Q: What is the starting design, and how does it sit on its target?

A: It is an antibody Fv against an N-acetyltransferase from Pseudidiomarina, possibly just one domain of that protein. Structures and outcomes alike are computational predictions, not measurements.

Target: MQTDLTIRQARAADVPQLEALERNTYALEGYPSALFYQAIAQWPEFTIVATKSNRVLGYLLAAPGTNSELWIMSLLIDSMARGQGIGAVLVKHLINHISQSPSKFKHLKLSVSPTNLAAIALYQKMGFSTQNQIDDFLGPGEPRLIMRY

Starting design: VH: DVQLQESGPSLVKPSQTLSLTCSVTGDSIKNDAWSWIRKFPGNRLEYMGYVLDENFAYYNPSLKSRISITRDTSKNQYYLDLNSVTTEDTATYYCANAVGEYWGQGTLVTVSA VL: DIVLTQSPATLSVTPGNSVSLSCRASQSVGGNLHWYQQKSHESPRLLIKAASIRESGIPSRFSGSGSGTDFTLSINSVETEDFGMYFCQQTKSIPFTFGGGTKLEIK

Modelled complex:
């Protein structure tokens, strides 16, 4: 029986799967489970999961910043689910959500490694353009492109 | 369907600038990052760089002092300029979108006196 | 620079048989490893992205596996149109690099 992809806010029950996605991708450098529990409590509308039959296939985490900015902090797709457009669906869901309250956030931003060509292409296709590069954005020797919607 | 086509000279003298154009049809170049790759005699491939927009281009560090990749969205074209060429720059030059989904047919450029 | 070592340099196979092509990285690239096919007088063609994701339009007999430093491209039941060069590419670290290639030829 084929099931449809569901896009929804994350719940605390999803966190074990989010941690597993982070560990499978980043090992010890992934976001800890505590971050997800906190994000779901503090910004429930900005932790978004893509699921099929309760299996989390990917997620997007965003957080409010200063100056009426919203930042995409993470977009991660299960390796077995990549290449199916799930990343675009998650980003589009966030864009549509914030467009319904345009006075709350002036800018949607993210940082991306200049080597992450697939993510850059995705964000350009979604309407992001570069603002600048910051050489040590995620610490010494970690350059990032800052992109804005 | 997206199509890419390289154009430019097939012969360049040492110390001159190699200038190539990639013409893109089937999509706007604003929607992607666009790269140049070259293949040397002996089947060695080298990633030269990509242009994202007017604010950012990536260049292979080995070429950084000699290379420029730029775009013109009104013509739907992007460009390679490689300064101060030597015979070691003889290669087939390909344009491609940065993720490698679409490639031009390639153009052989010979650097010779 | 991350060096990608492809082996074997040449692989002879009878059509209908299956083969595996190896790409080894000098340091971890995570899953940032891609496979290209290039036939004589053609441009490269992306087969597999991100180690294991088959590009749209690529036959299911092609598959990729591996992570970190050791990667494999598998071709089940090789067909005559599959002969040519195969390159791996890493996009983890600047500069992006390609392997030296494996030539797949008829036995």

Numbering is sequential along each chain. Heavy-chain Tyr50, Ala98 and Val99 and light-chain Phe96 surround the target's helical Leu117. The heavy chain's second binding loop lies against target Ile120, Gln124 and the strand carrying Thr130, while the light chain's third meets target Thr115.

Q: What does light-chain threonine 91 to glutamine do?

A: It is predicted to be very damaging. Thr91 only grazes target Thr115, and the variant cannot be placed reliably. The longer side chain may not fit.

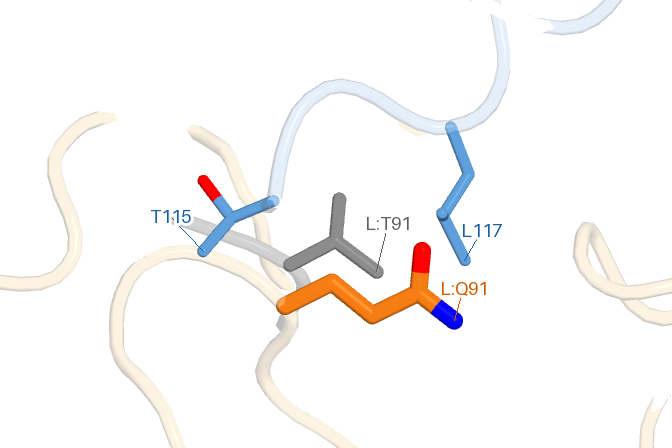
Light-chain threonine 91 to glutamine near target Thr115 and Leu117, with the old side chain gray, the new orange and the target's residues blue. In every panel, a dashed line is a polar contact in that particular model; the text counts only contacts that most of the models share.

Q: And heavy-chain alanine 33 to tyrosine?

A: Computed binding goes down. Ala33 hydrogen-bonds to target Gln124 through its backbone, whereas the variant has no dependable binding arrangement. A bulky ring probably crowds the helix.

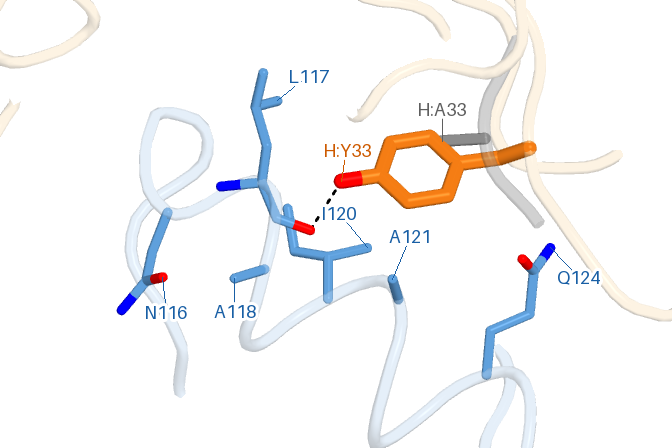
Heavy-chain alanine 33 to tyrosine beside target Leu117, Ile120, Ala121 and Gln124.

Q: What about heavy-chain alanine 33 to proline with aspartate 53 to tryptophan?

A: Computed binding goes up sharply, making this the best design so far. Pro33 trades the backbone hydrogen bond for nonpolar contact with target Ile120 and Ala121. Trp53 gives up hydrogen bonds to target Thr130 and rests against it and Ser129. Heavy-chain Asp32 also gains a salt bridge to target Lys125. Neither replacement can be credited alone.

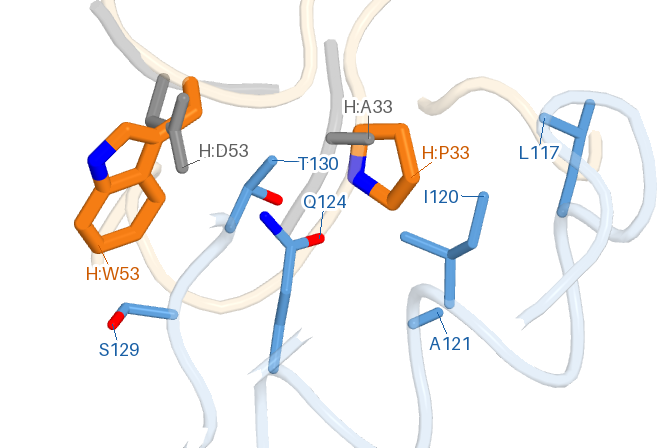
Heavy-chain alanine 33 to proline and aspartate 53 to tryptophan, with target Ile120, Ala121, Ser129 and Thr130.

Q: From there, heavy-chain tryptophan 53 to aspartate and phenylalanine 56 to tyrosine?

A: The pair is predicted to be tolerated, with no clear gain, so it is not kept. Asp53 recovers its hydrogen bonds to target Thr130 and the new Tyr56 bonds to target Gln133, but the salt bridge disappears. Gains and losses may cancel.

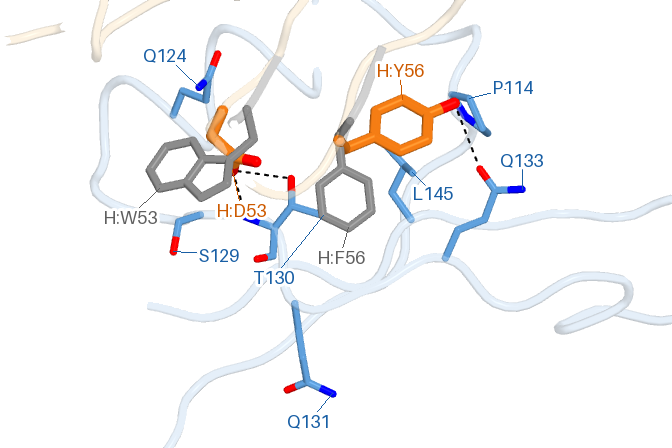
Heavy-chain tryptophan 53 to aspartate and phenylalanine 56 to tyrosine, with target Thr130, Gln133 and Leu145.

Q: And heavy-chain leucine 52 to valine with tryptophan 53 to aspartate?

A: This is predicted to improve binding and becomes the best design so far. The shorter Val52 keeps contact with target Ile120 and Thr130, leaves Leu145 and settles against Gln124. Heavy-chain Asp53 and Asn55 both hydrogen-bond to target Thr130. Valine may let the loop sit more snugly, though its effect is not isolated.

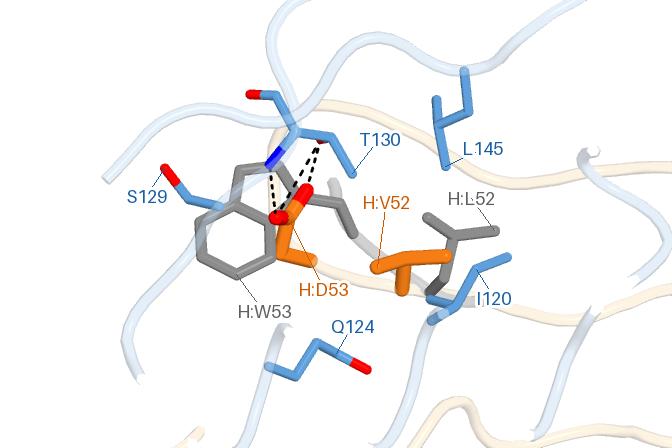
Heavy-chain leucine 52 to valine and tryptophan 53 to aspartate, with target Ile120, Gln124 and Thr130.

Q: How do heavy-chain proline 33 to isoleucine and alanine 98 to valine fare?

A: They are predicted to impair binding severely. Both meet the same target residues as before, but heavy-chain Val99 loses contact with target Leu117, and Val52 with target Gln124. The added bulk may push these neighbours away.

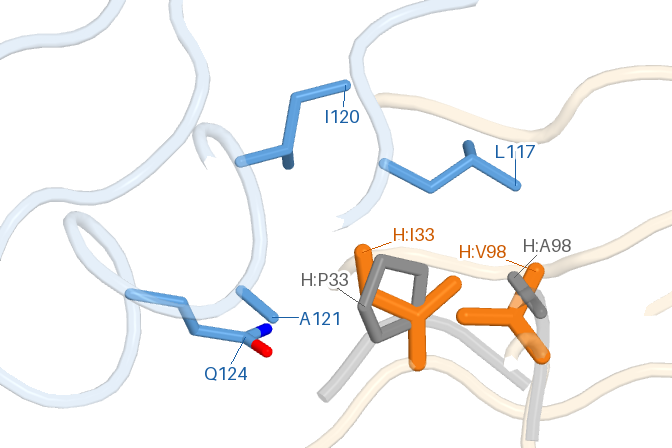
Heavy-chain proline 33 to isoleucine and alanine 98 to valine, with target Leu117, Ile120 and Ala121.

Q: What of heavy-chain valine 52 to tyrosine with alanine 98 to leucine?

A: Computed binding falls steeply. Val52 fits against target Ile120, Gln124 and Thr130, and Ala98 against Leu117. With both enlarged, no trustworthy arrangement emerges, perhaps because one or both lack room.

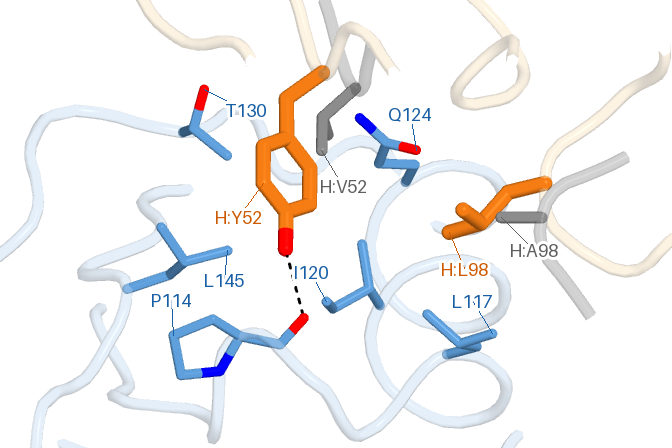
Heavy-chain valine 52 to tyrosine and alanine 98 to leucine, with target Leu117, Ile120, Gln124 and Thr130.

Q: Light-chain threonine 91 to valine with serine 93 to aspartate?

A: Predicted binding holds steady, and neither is kept. Old and new residues alike only brush target Thr115. Valine is about threonine's size, which may explain why it is accepted where glutamine is not.

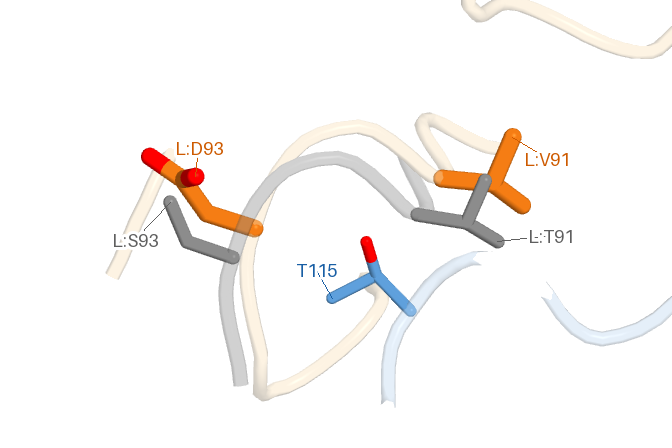
Light-chain threonine 91 to valine and serine 93 to aspartate near target Thr115.

Q: Heavy-chain lysine 30 to phenylalanine with asparagine 55 to aspartate?

A: These are predicted to be tolerated, without displacing the best design so far. Position 30 stays peripheral. Asp55 loses asparagine's hydrogen bond to the target's Thr130 backbone, and heavy-chain Val52 loses contacts too. New ones from heavy-chain Asp32, Phe56 and Tyr58 may compensate.

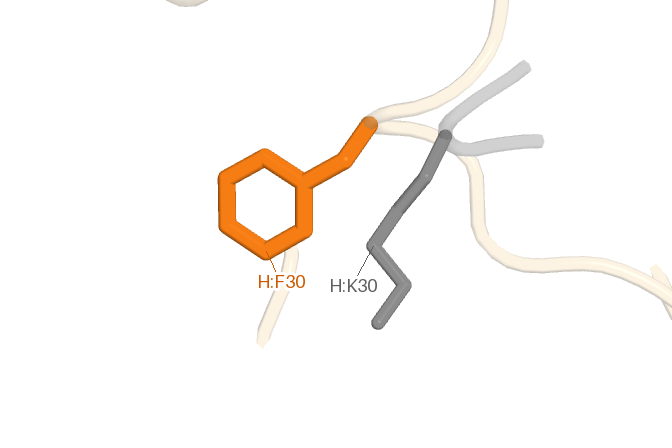
Heavy-chain lysine 30 to phenylalanine, with no target residue near enough to draw.

Q: What happens with heavy-chain aspartate 32 to leucine and proline 33 to valine?

A: The combination is predicted to be damaging. Val33 keeps proline's contacts with target Ile120 and Ala121, and both new residues form backbone hydrogen bonds to target Gln124, although heavy-chain Val52 no longer rests against it. The contacts do not clearly explain the decline.

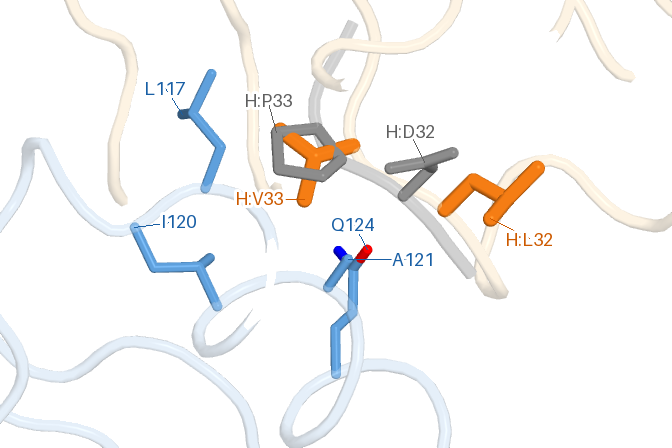
Heavy-chain aspartate 32 to leucine and proline 33 to valine, with target Ile120, Ala121 and Gln124.

Q: And heavy-chain alanine 98 to glycine?

A: This replacement is predicted to be advantageous and joins the best design so far. Position 98 nearly loses touch with target Leu117, but heavy-chain Pro33 now reaches it. Removing the methyl group seems to let the helix nestle closer to the proline.

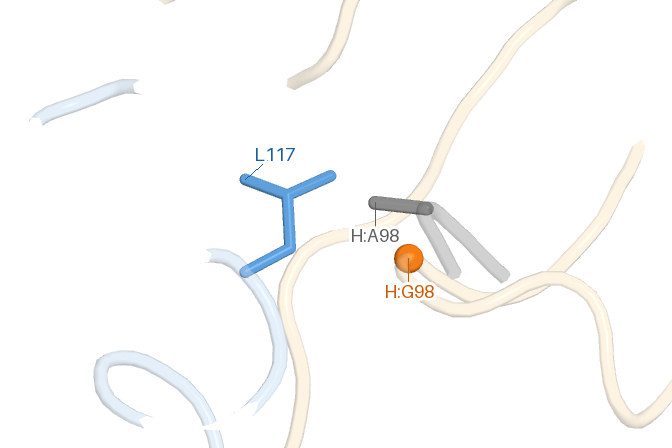
Heavy-chain alanine 98 to glycine beside target Leu117.

Q: Then heavy-chain glycine 98 to serine?

A: Computed binding goes down. Ser98 meets target Leu117 while heavy-chain Pro33 loses it, suggesting that even a small side chain here gets in the way.

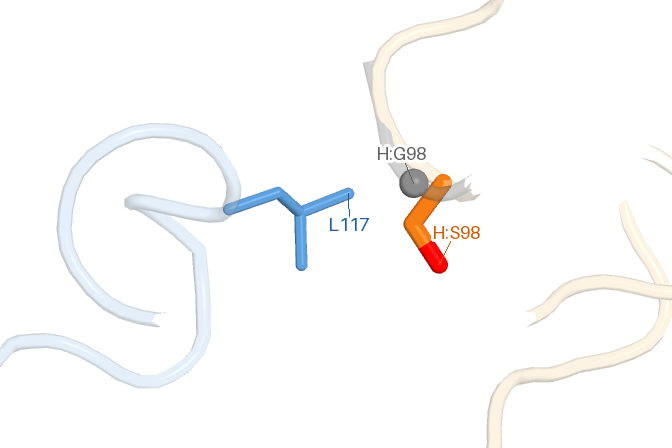
Heavy-chain glycine 98 to serine beside target Leu117.

Q: Heavy-chain proline 33 to aspartate with light-chain threonine 91 to serine?

A: A large loss of binding is predicted, and the variant's placement is uncertain. Pro33 faces nonpolar target Leu117, Ile120 and Ala121, where burying a charge would probably be costly. Thr91 hardly contacts the target, but its replacement may contribute.

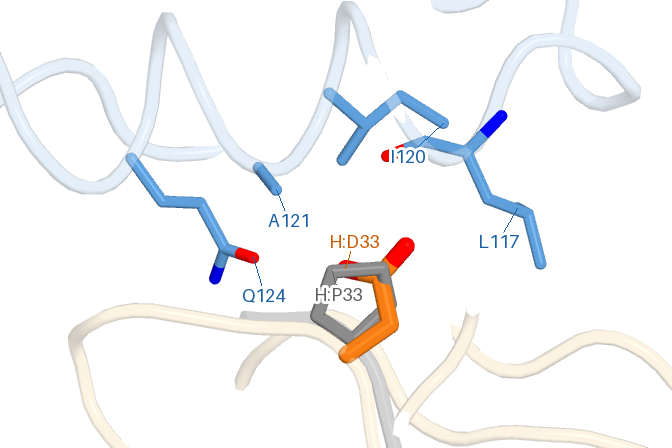
Heavy-chain proline 33 to aspartate, laid onto the earlier design's pose, with target Leu117, Ile120 and Ala121.

Q: What about heavy-chain lysine 30 to glutamate and glycine 98 to isoleucine?

A: Together they are predicted to impair binding. Glu30, like lysine, only skims target Gln124. Ile98 takes over target Leu117 from heavy-chain Pro33, echoing the serine variant, and heavy-chain Asn31 loses target Lys125.

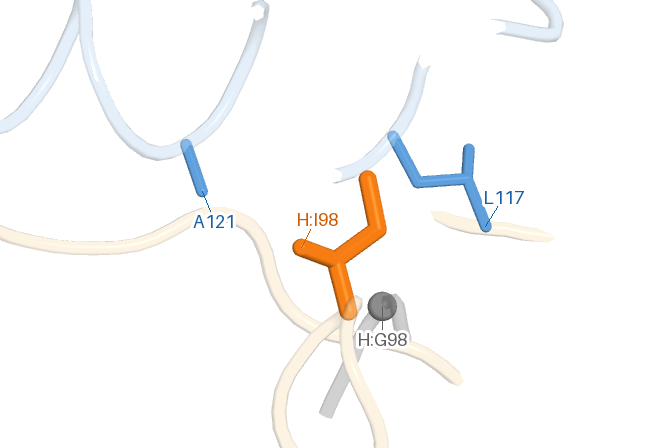
Heavy-chain glycine 98 to isoleucine, with target Leu117 and Ala121.

Q: Heavy-chain proline 33 to serine with tyrosine 50 to asparagine?

A: Computed binding drops. Ser33 exchanges proline's nonpolar contacts for a backbone hydrogen bond to target Gln124. Asn50 loses tyrosine's hydrogen bond to the target's Pro114 backbone and scarcely reaches Leu117. Both plausibly leave that leucine less well covered.

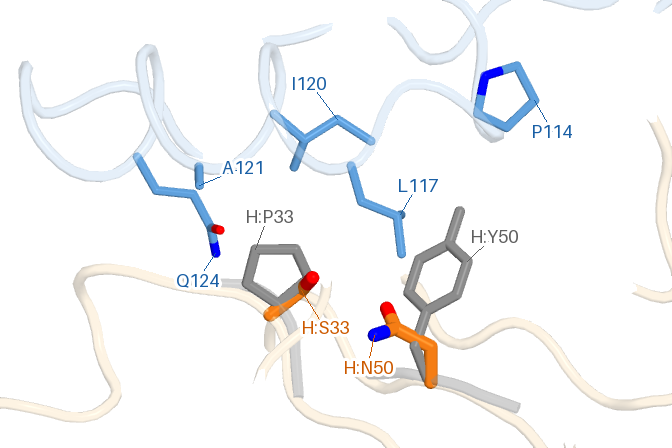
Heavy-chain proline 33 to serine and tyrosine 50 to asparagine, with target Pro114, Leu117, Ile120 and Gln124.

Q: And heavy-chain aspartate 32 to glutamine?

A: It is predicted to be tolerated but is not carried forward. Gln32 rests against target Ala121, which aspartate only grazes, and the extra contact apparently matters little.

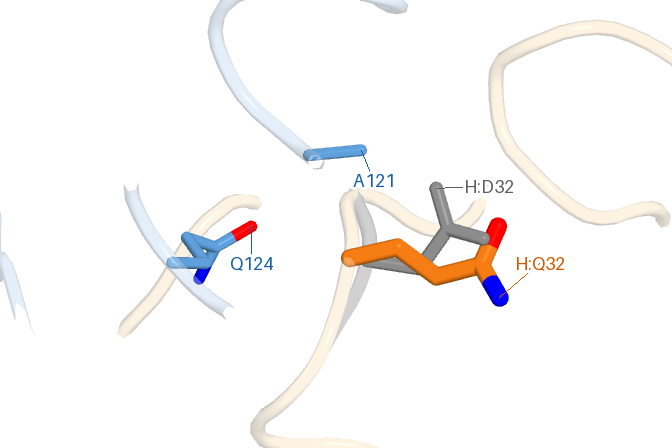
Heavy-chain aspartate 32 to glutamine, with target Ala121 and Gln124.

Q: Heavy-chain asparagine 31 to proline with tyrosine 58 to histidine?

A: This variant is predicted to be damaging. Pro31 still meets target Lys125, and His58 brushes target Pro114 and Gln133, where tyrosine has no stable contact. Heavy-chain Asn55 sits less closely against target Thr130, but these small shifts leave the cause unclear.

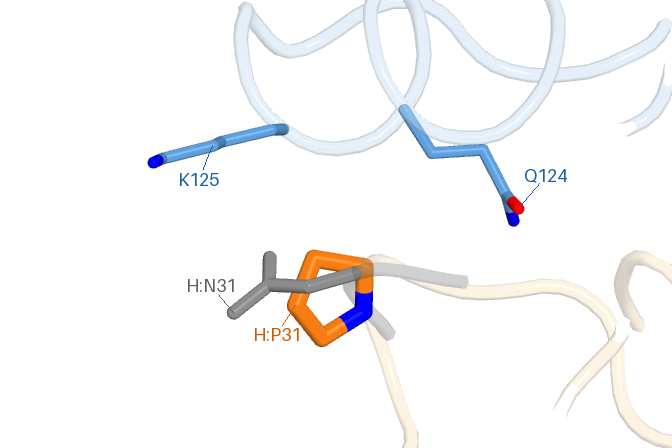
Heavy-chain asparagine 31 to proline, with target Gln124 and Lys125.

Q: Which design is best overall?

A: The one with heavy-chain alanine 33 to proline, leucine 52 to valine and alanine 98 to glycine. Its predicted binding is far better than the starting design's, and its interface is modelled with confidence.

Final design: VH: DVQLQESGPSLVKPSQTLSLTCSVTGDSIKNDPWSWIRKFPGNRLEYMGYVVDENFAYYNPSLKSRISITRDTSKNQYYLDLNSVTTEDTATYYCANGVGEYWGQGTLVTVSA VL: DIVLTQSPATLSVTPGNSVSLSCRASQSVGGNLHWYQQKSHESPRLLIKAASIRESGIPSRFSGSGSGTDFTLSINSVETEDFGMYFCQQTKSIPFTFGGGTKLEIK

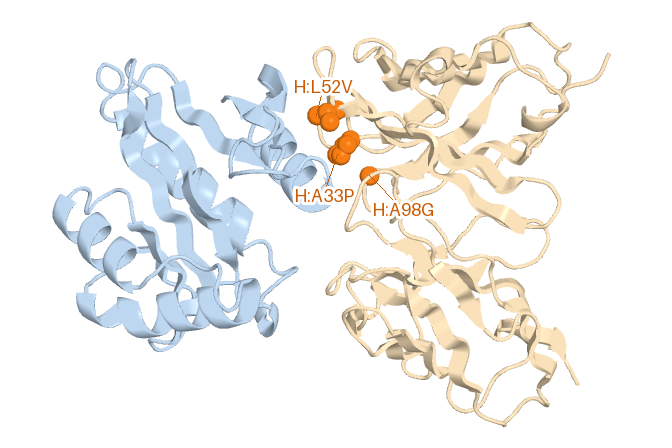
The final complex, with the target pale blue, the binder pale orange and side chains that differ from the start as orange spheres.

Q: What does this target want from a binder?

A: The predictions favor a close nonpolar fit around the target's Leu117, Ile120 and Ala121: compact proline at heavy-chain 33, no side chain at 98, and Tyr50 and Val99 alongside. Light-chain Ile94 and Phe96 cover target Thr115, although they are never varied. Toward the target's strand, the favored design has a modest hydrophobic valine at heavy-chain 52, hydrogen bonds to target Thr130 from Asp53 and Asn55, and an aromatic ring at 56.

The predictions argue against bulk or charge at heavy-chain 33, side chains at 98, a long residue at light-chain 91 and, less certainly, a large ring at heavy-chain 52. Extra contacts are not enough when they displace a neighbour that fits better.